The target is the disulfide bond formation protein DsbA from Streptomyces.

Target sequence: MNDSSTARPAPVVLEVWCDLQCPDCRDALADLRALRARYGDRLEPRLRHFPLEKNKHAFAAAQAAEEAAEQGAAWPYVEAVLGRVEELNRGGEDFLVSVARELGLDAEEFDTALIDGRHILIVDADQAEGKAIGVTGTPTYVIGGERLDGGKSQEGLRGRIEEIADRLLAERA

Starting nanobody, numbered sequentially along the chain: EVQLVESGGGLVQAGESLRLSCAASGSISSLIYMGWYRQPPGKQREGVAAIISSDITLYAESVKGRFAISKANAKNTVYLQMNSLRPEDTAVYYCKVKDSYGYYWGQGTQVTVSS

All structures and changes in binding described here are predicted, not measured.

## Round 1: positions 33 and 100

The binder's tyrosine 33 goes to aspartate and serine 100 to arginine. Tyr33, in CDR1, rests on the target's Ile122, while Ser100, in CDR3, only grazes Glu44 and Arg46. Against the starting design, our first template, the pair computes as negative for binding and is dropped. No reliable complex emerges. Replacing a ring with a charge beside a hydrophobic residue is plausibly costly, though either mutation could be responsible.

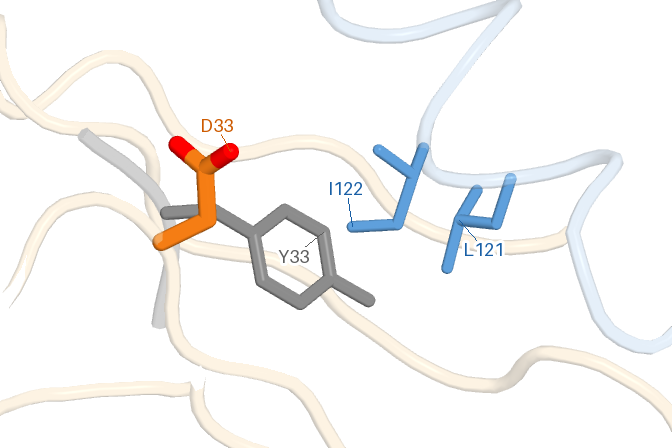
Tyrosine 33 to aspartate near the target's Leu121 and Ile122, with the old side chain gray, the new one orange and target residues blue. In every panel, a dashed line is a polar contact in that particular model; the text counts only contacts that most of the models share.

## Round 2: positions 54 and 58

In CDR2, serine 54 and leucine 58 both go to asparagine. Ser54 touches the target's Glu129, and Leu58 lies across Leu121, Asp124 and Ala125 of the same helix. The predicted interaction suffers, so the template stays. The binder's placement becomes uncertain, leaving no contacts to explain the loss.

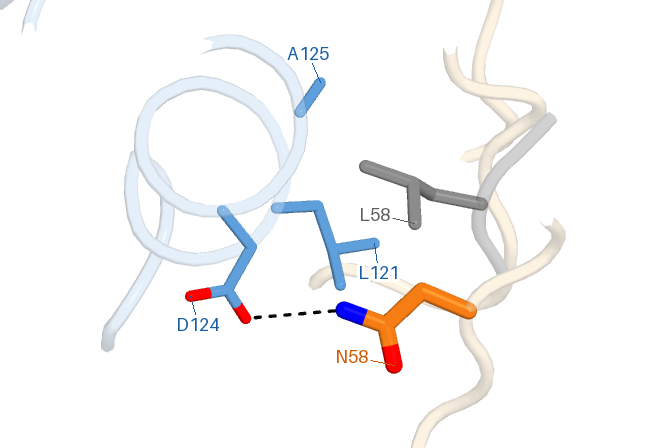
Leucine 58 to asparagine, with the target's Leu121, Asp124 and Ala125.

## Round 3: positions 58 and 101

Leucine 58, on that same patch, goes to lysine, and tyrosine 101, a CDR3 residue skimming the target's Glu44, goes to histidine. The variant behaves as an improved binder in the model and becomes the template.

Lys58 keeps leucine's neighbors, and His101 makes no lasting contact. The hydrogen bond to the target's Glu129 passes from Ser53 to Ser54, Trp105 meets Glu70, and the binder's Gln44 leaves Asp116. Lysine may suit this acidic helix, but no salt bridge appears, and the credit cannot be divided.

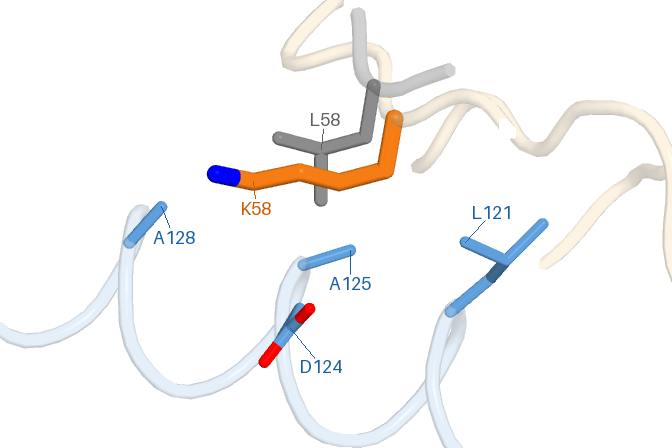
Leucine 58 to lysine, with the target's Leu121, Asp124, Ala125 and Ala128.

## Round 4: position 56

Isoleucine 56, which sits in CDR2 against the target's Ala128 and Glu129, goes to valine. Predicted affinity falls sharply, and we keep the template. There is no dependable pose to inspect, but valine is just one carbon shorter, so that extra reach toward the helix probably matters.

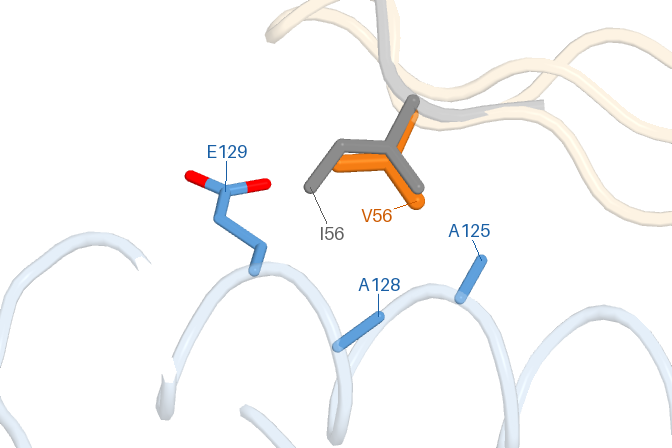
Isoleucine 56 to valine, with the target's Ala125, Ala128 and Glu129.

## Round 5: positions 32 and 58

Isoleucine 32 goes to leucine and lysine 58 to serine. Ile32, in CDR1, leans on Arg46 in a target strand, and Lys58 spans Leu121, Asp124 and Ala125. The new design is predicted to outperform the template by a wide margin, and replaces it.

Leu32 still meets Arg46, while Ser58 touches only Leu121. Ser100 loses contact with Glu44, and Trp105 with Glu70. These losses do not explain the gain. A small residue at 58 may let CDR2 settle more comfortably, but Leu32 could also contribute.

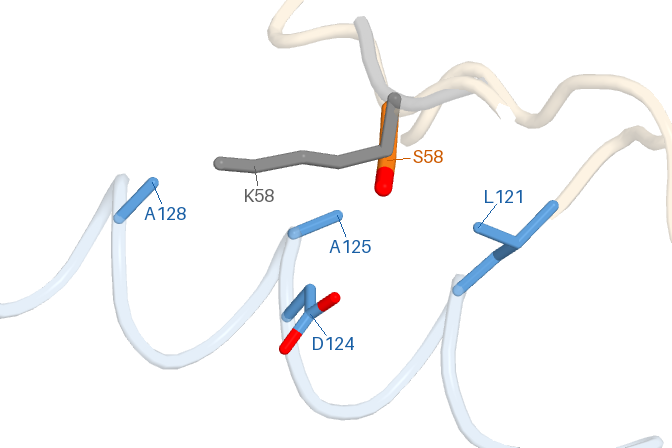
Lysine 58 to serine, with the target's Leu121, Asp124, Ala125 and Ala128.

## Round 6: positions 58 and 103

Serine 58, beside the target's Leu121, goes to arginine, and tyrosine 103 to phenylalanine. Tyr103, in CDR3, hydrogen bonds to Glu66 and lies against Ala69 and Glu70 on another target helix. The computed verdict is strongly detrimental, and both are discarded. The model finds no convincing arrangement. Phenylalanine lacks the hydroxyl for that bond and arginine adds considerable bulk, so either could be the cause.

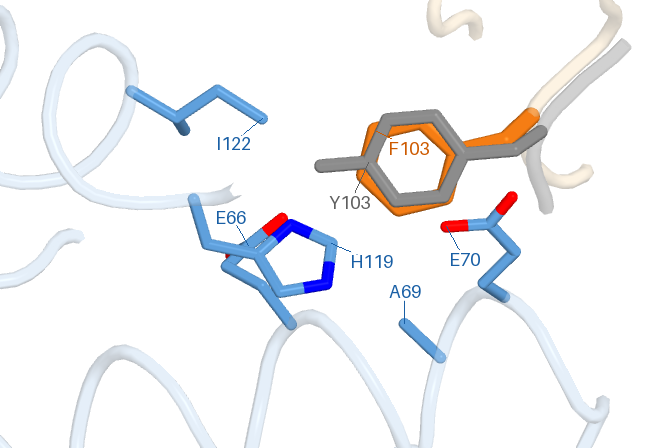
Tyrosine 103 to phenylalanine, with the target's Glu66, Ala69, Glu70, His119 and Ile122.

## Round 7: positions 59 and 102

Tyrosine 59 in CDR2 goes to proline, and glycine 102 in CDR3 to aspartate. The old residues just brush the target's Leu121 and Ala69, respectively. The pair computes as strongly negative for binding and is set aside. With no trustworthy complex, I can only suggest that proline distorts the backbone, or that aspartate is repelled by the glutamates around Ala69.

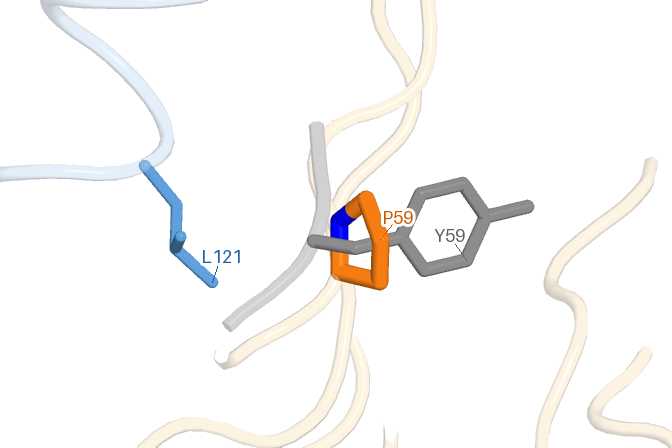
Tyrosine 59 to proline, with the target's Leu121.

## Round 8: positions 33 and 100

Tyrosine 33, on the target's Ile122, and serine 100, at the fringe of Glu44, both go to leucine. The modelled interaction suffers badly, and the template stands. The docking is too uncertain to read. Leucine keeps position 33 hydrophobic, so perhaps the ring's shape matters, although Leu100 confounds the comparison.

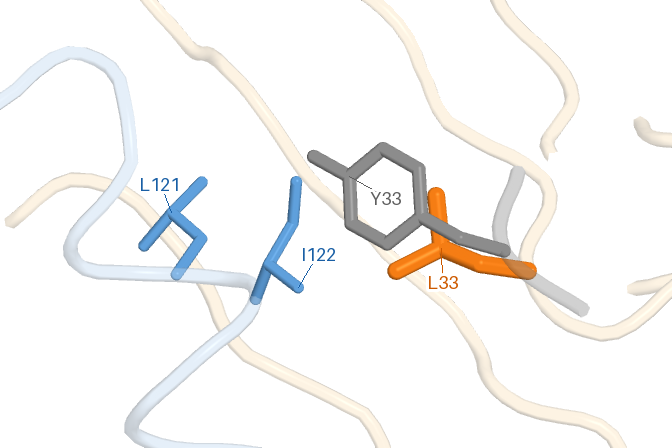
Tyrosine 33 to leucine, with the target's Leu121 and Ile122.

## Round 9: positions 56 and 98

Isoleucine 56 goes to tyrosine and lysine 98 to arginine. In this template Ile56 contacts the target's Ala125 and Glu129, and Lys98, in CDR3, forms a salt bridge with Glu66. The variant is predicted to be a compromised binder and is not kept.

Arg98 preserves the bridge, and Tyr56 shifts along to Ala128, Glu129 and Ala132. Tyr33 gains a hydrogen bond and packing with Asp126, and Ser58 bonds to the backbone of Leu121. The added contacts evidently do not compensate, perhaps because one of the larger side chains fits less snugly.

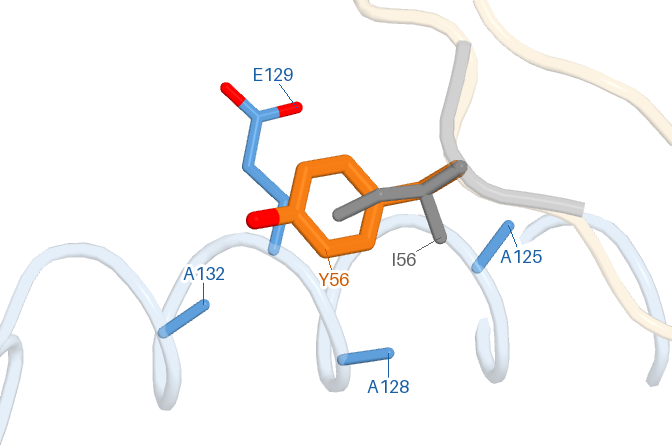
Isoleucine 56 to tyrosine, with the target's Ala125, Ala128, Glu129 and Ala132.

## Round 10: positions 102 and 103

Glycine 102, marginally in touch with the target's Ala69, goes to leucine, and tyrosine 103, hydrogen bonded to Glu66, goes to phenylalanine. Predicted affinity decreases steeply, so neither is retained. No binding mode is well supported. Phe103 again accompanies a large loss, which hints that the hydroxyl matters, but losing a flexible glycine could also upset the loop.

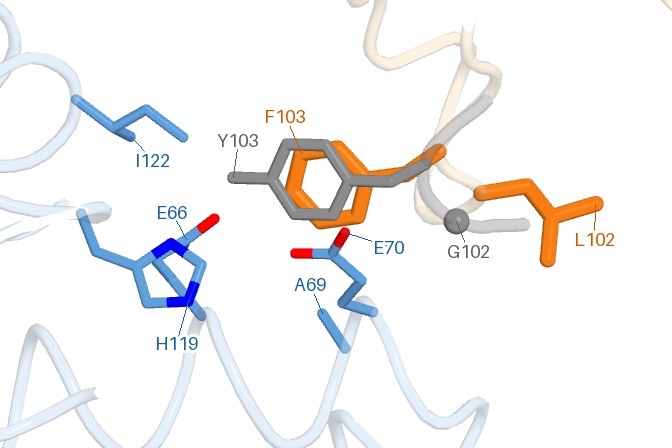
Tyrosine 103 to phenylalanine and glycine 102 to leucine, with the target's Glu66, Ala69, Glu70, His119 and Ile122.

## Round 11: position 59

Tyrosine 59, at the edge of the target's Leu121, goes to phenylalanine. In the model this binder performs about like the template, which stays. Phe59 makes the same glancing contact, suggesting that the hydroxyl contributes little here.

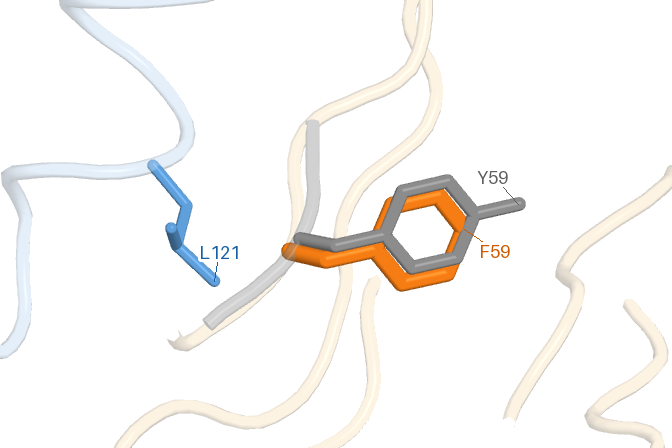
Tyrosine 59 to phenylalanine, with the target's Leu121.

## Round 12: position 58

Serine 58, next to the target's Leu121, goes to leucine, the starting residue. The predicted effect is severely detrimental, and serine remains. Although no reliable pose results, this single mutation shows that the template prefers serine to leucine. Crowding by a branched side chain is plausible, since the longer but more flexible lysine was accommodated earlier.

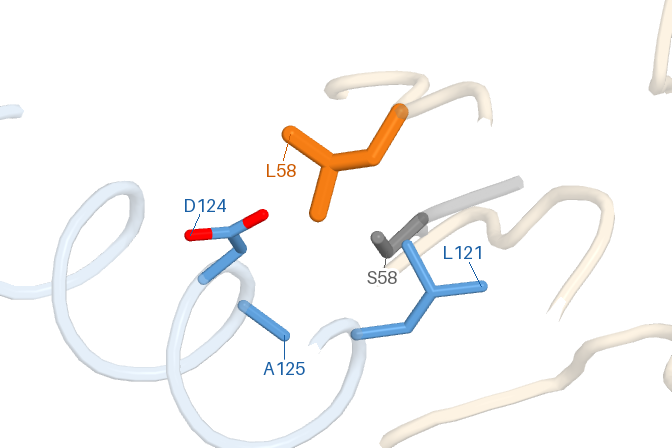
Serine 58 to leucine, with the target's Leu121, Asp124 and Ala125.

## Round 13: positions 33 and 56

Tyrosine 33, against the target's Ile122, goes to aspartate, and isoleucine 56, against Ala125 and Glu129, goes to valine. The computed result is strongly negative for binding, leaving the template unchanged.

Both new residues keep those neighbors, and Ser58 gains a hydrogen bond to the Leu121 backbone. However, Asp33 lies close to the target's Glu66, where like charges should repel. Valine was costly alone in round 4, so both mutations may contribute.

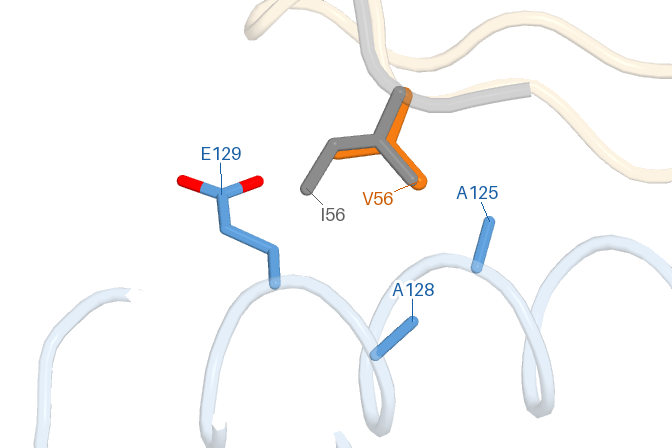
Isoleucine 56 to valine, with the target's Ala125, Ala128 and Glu129.

## Round 14: position 33

Tyrosine 33, the partner of the target's Ile122, goes to leucine, this time alone. The predicted interaction suffers heavily, and the mutation is rejected. Leu33 still reaches Ile122, so hydrophobic contact alone seems insufficient. A flat ring probably covers this spot better.

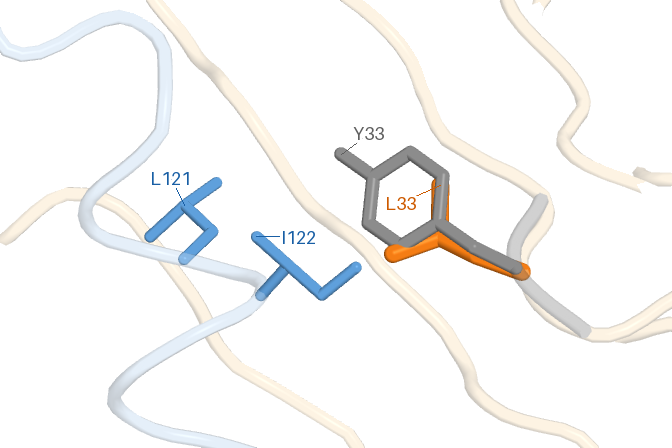
Tyrosine 33 to leucine, with the target's Leu121 and Ile122.

## Round 15: position 33

Tyrosine 33, still resting on the target's Ile122, goes to phenylalanine. The variant is modelled as an improved binder and becomes the template. Phe33 keeps the same contact, with nothing new elsewhere. It retains the ring that leucine and aspartate lack, and probably benefits from shedding a hydroxyl that had no hydrogen bond to the target in the previous template.

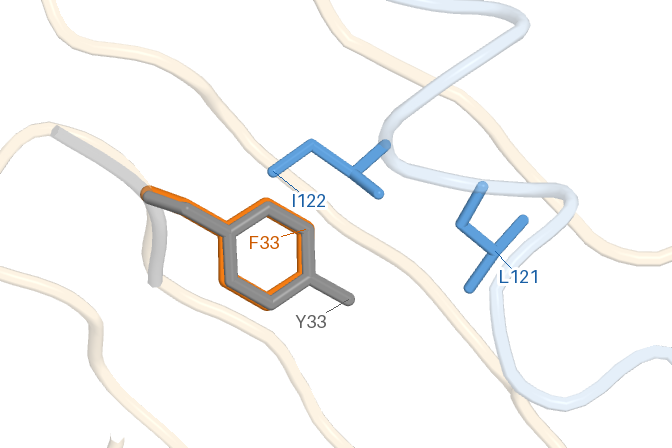
Tyrosine 33 to phenylalanine, with the target's Leu121 and Ile122.

## Round 16: positions 56 and 100

Isoleucine 56, on the target's Ala125 and Glu129, goes to leucine, and serine 100, scarcely reaching Glu44, goes to asparagine. Predicted affinity drops markedly, and the template is retained.

Leu56 trades Ala125 for Ala128 while keeping Glu129, and Asn100 settles against Glu44. The framework's Tyr37 loses its packing with the target's Arg118. Isoleucine's particular shape may be needed to seat the binder, though Asn100 could share the blame.

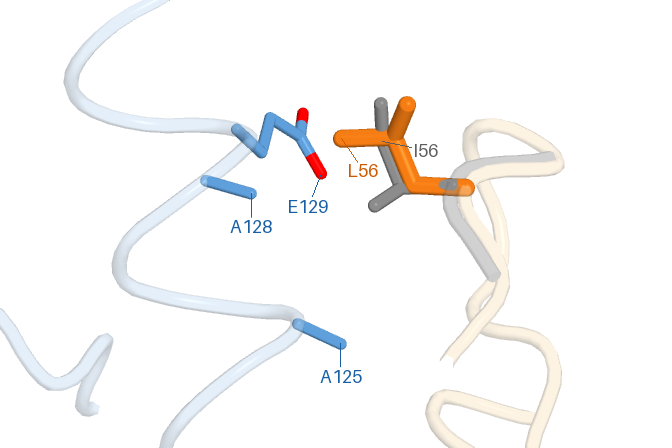
Isoleucine 56 to leucine, with the target's Ala125, Ala128 and Glu129.

## What the target wants

The best design comes from round 15, with a confidently modelled interface and far better predicted binding than the start. It carries isoleucine 32 to leucine, tyrosine 33 to phenylalanine, leucine 58 to serine and tyrosine 101 to histidine.

Final sequence: EVQLVESGGGLVQAGESLRLSCAASGSISSLLFMGWYRQPPGKQREGVAAIISSDITSYAESVKGRFAISKANAKNTVYLQMNSLRPEDTAVYYCKVKDSHGYYWGQGTQVTVSS

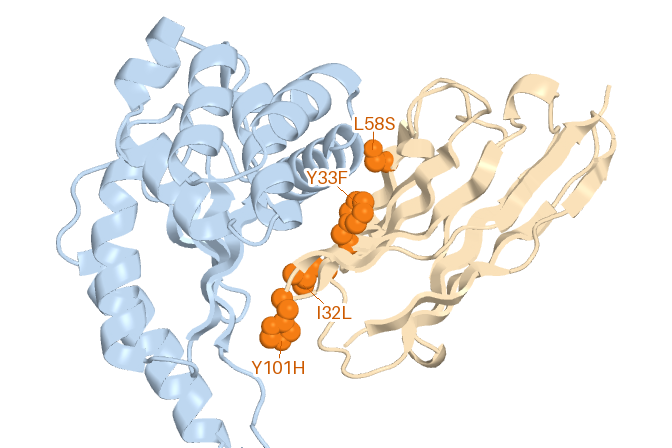
The final complex, with the target pale blue, the binder pale orange and side chains that differ from the start as orange spheres.

Along the target helix from Leu121 to Glu129, the predictions favor closely fitted side chains: phenylalanine at binder position 33 against Ile122, isoleucine at 56 against Ala125 and Glu129, and a small serine at 58 beside Leu121. Ala50 and Ile52 complete the packing, and Ser54 hydrogen bonds to Glu129.

At the target's acidic Glu66 and Glu70, the favored design offers positive charges and hydrogen bond donors. Lys98 and Tyr103 engage Glu66, while Lys96 and Trp105 engage Glu70. Elsewhere, the binder's Leu32 rests on Arg46, and Tyr37 contacts Arg118 and bonds to its backbone. None of these residues was varied alone, so their individual worth is uncertain.

The predictions argue most directly against leucine at 33 or 58 and valine at 56. Paired mutations also caution against an acid at 33, larger or differently branched residues at 56, proline at 59, replacing Gly102 and removing the Tyr103 hydroxyl. Extra contacts are no guarantee of better predicted binding.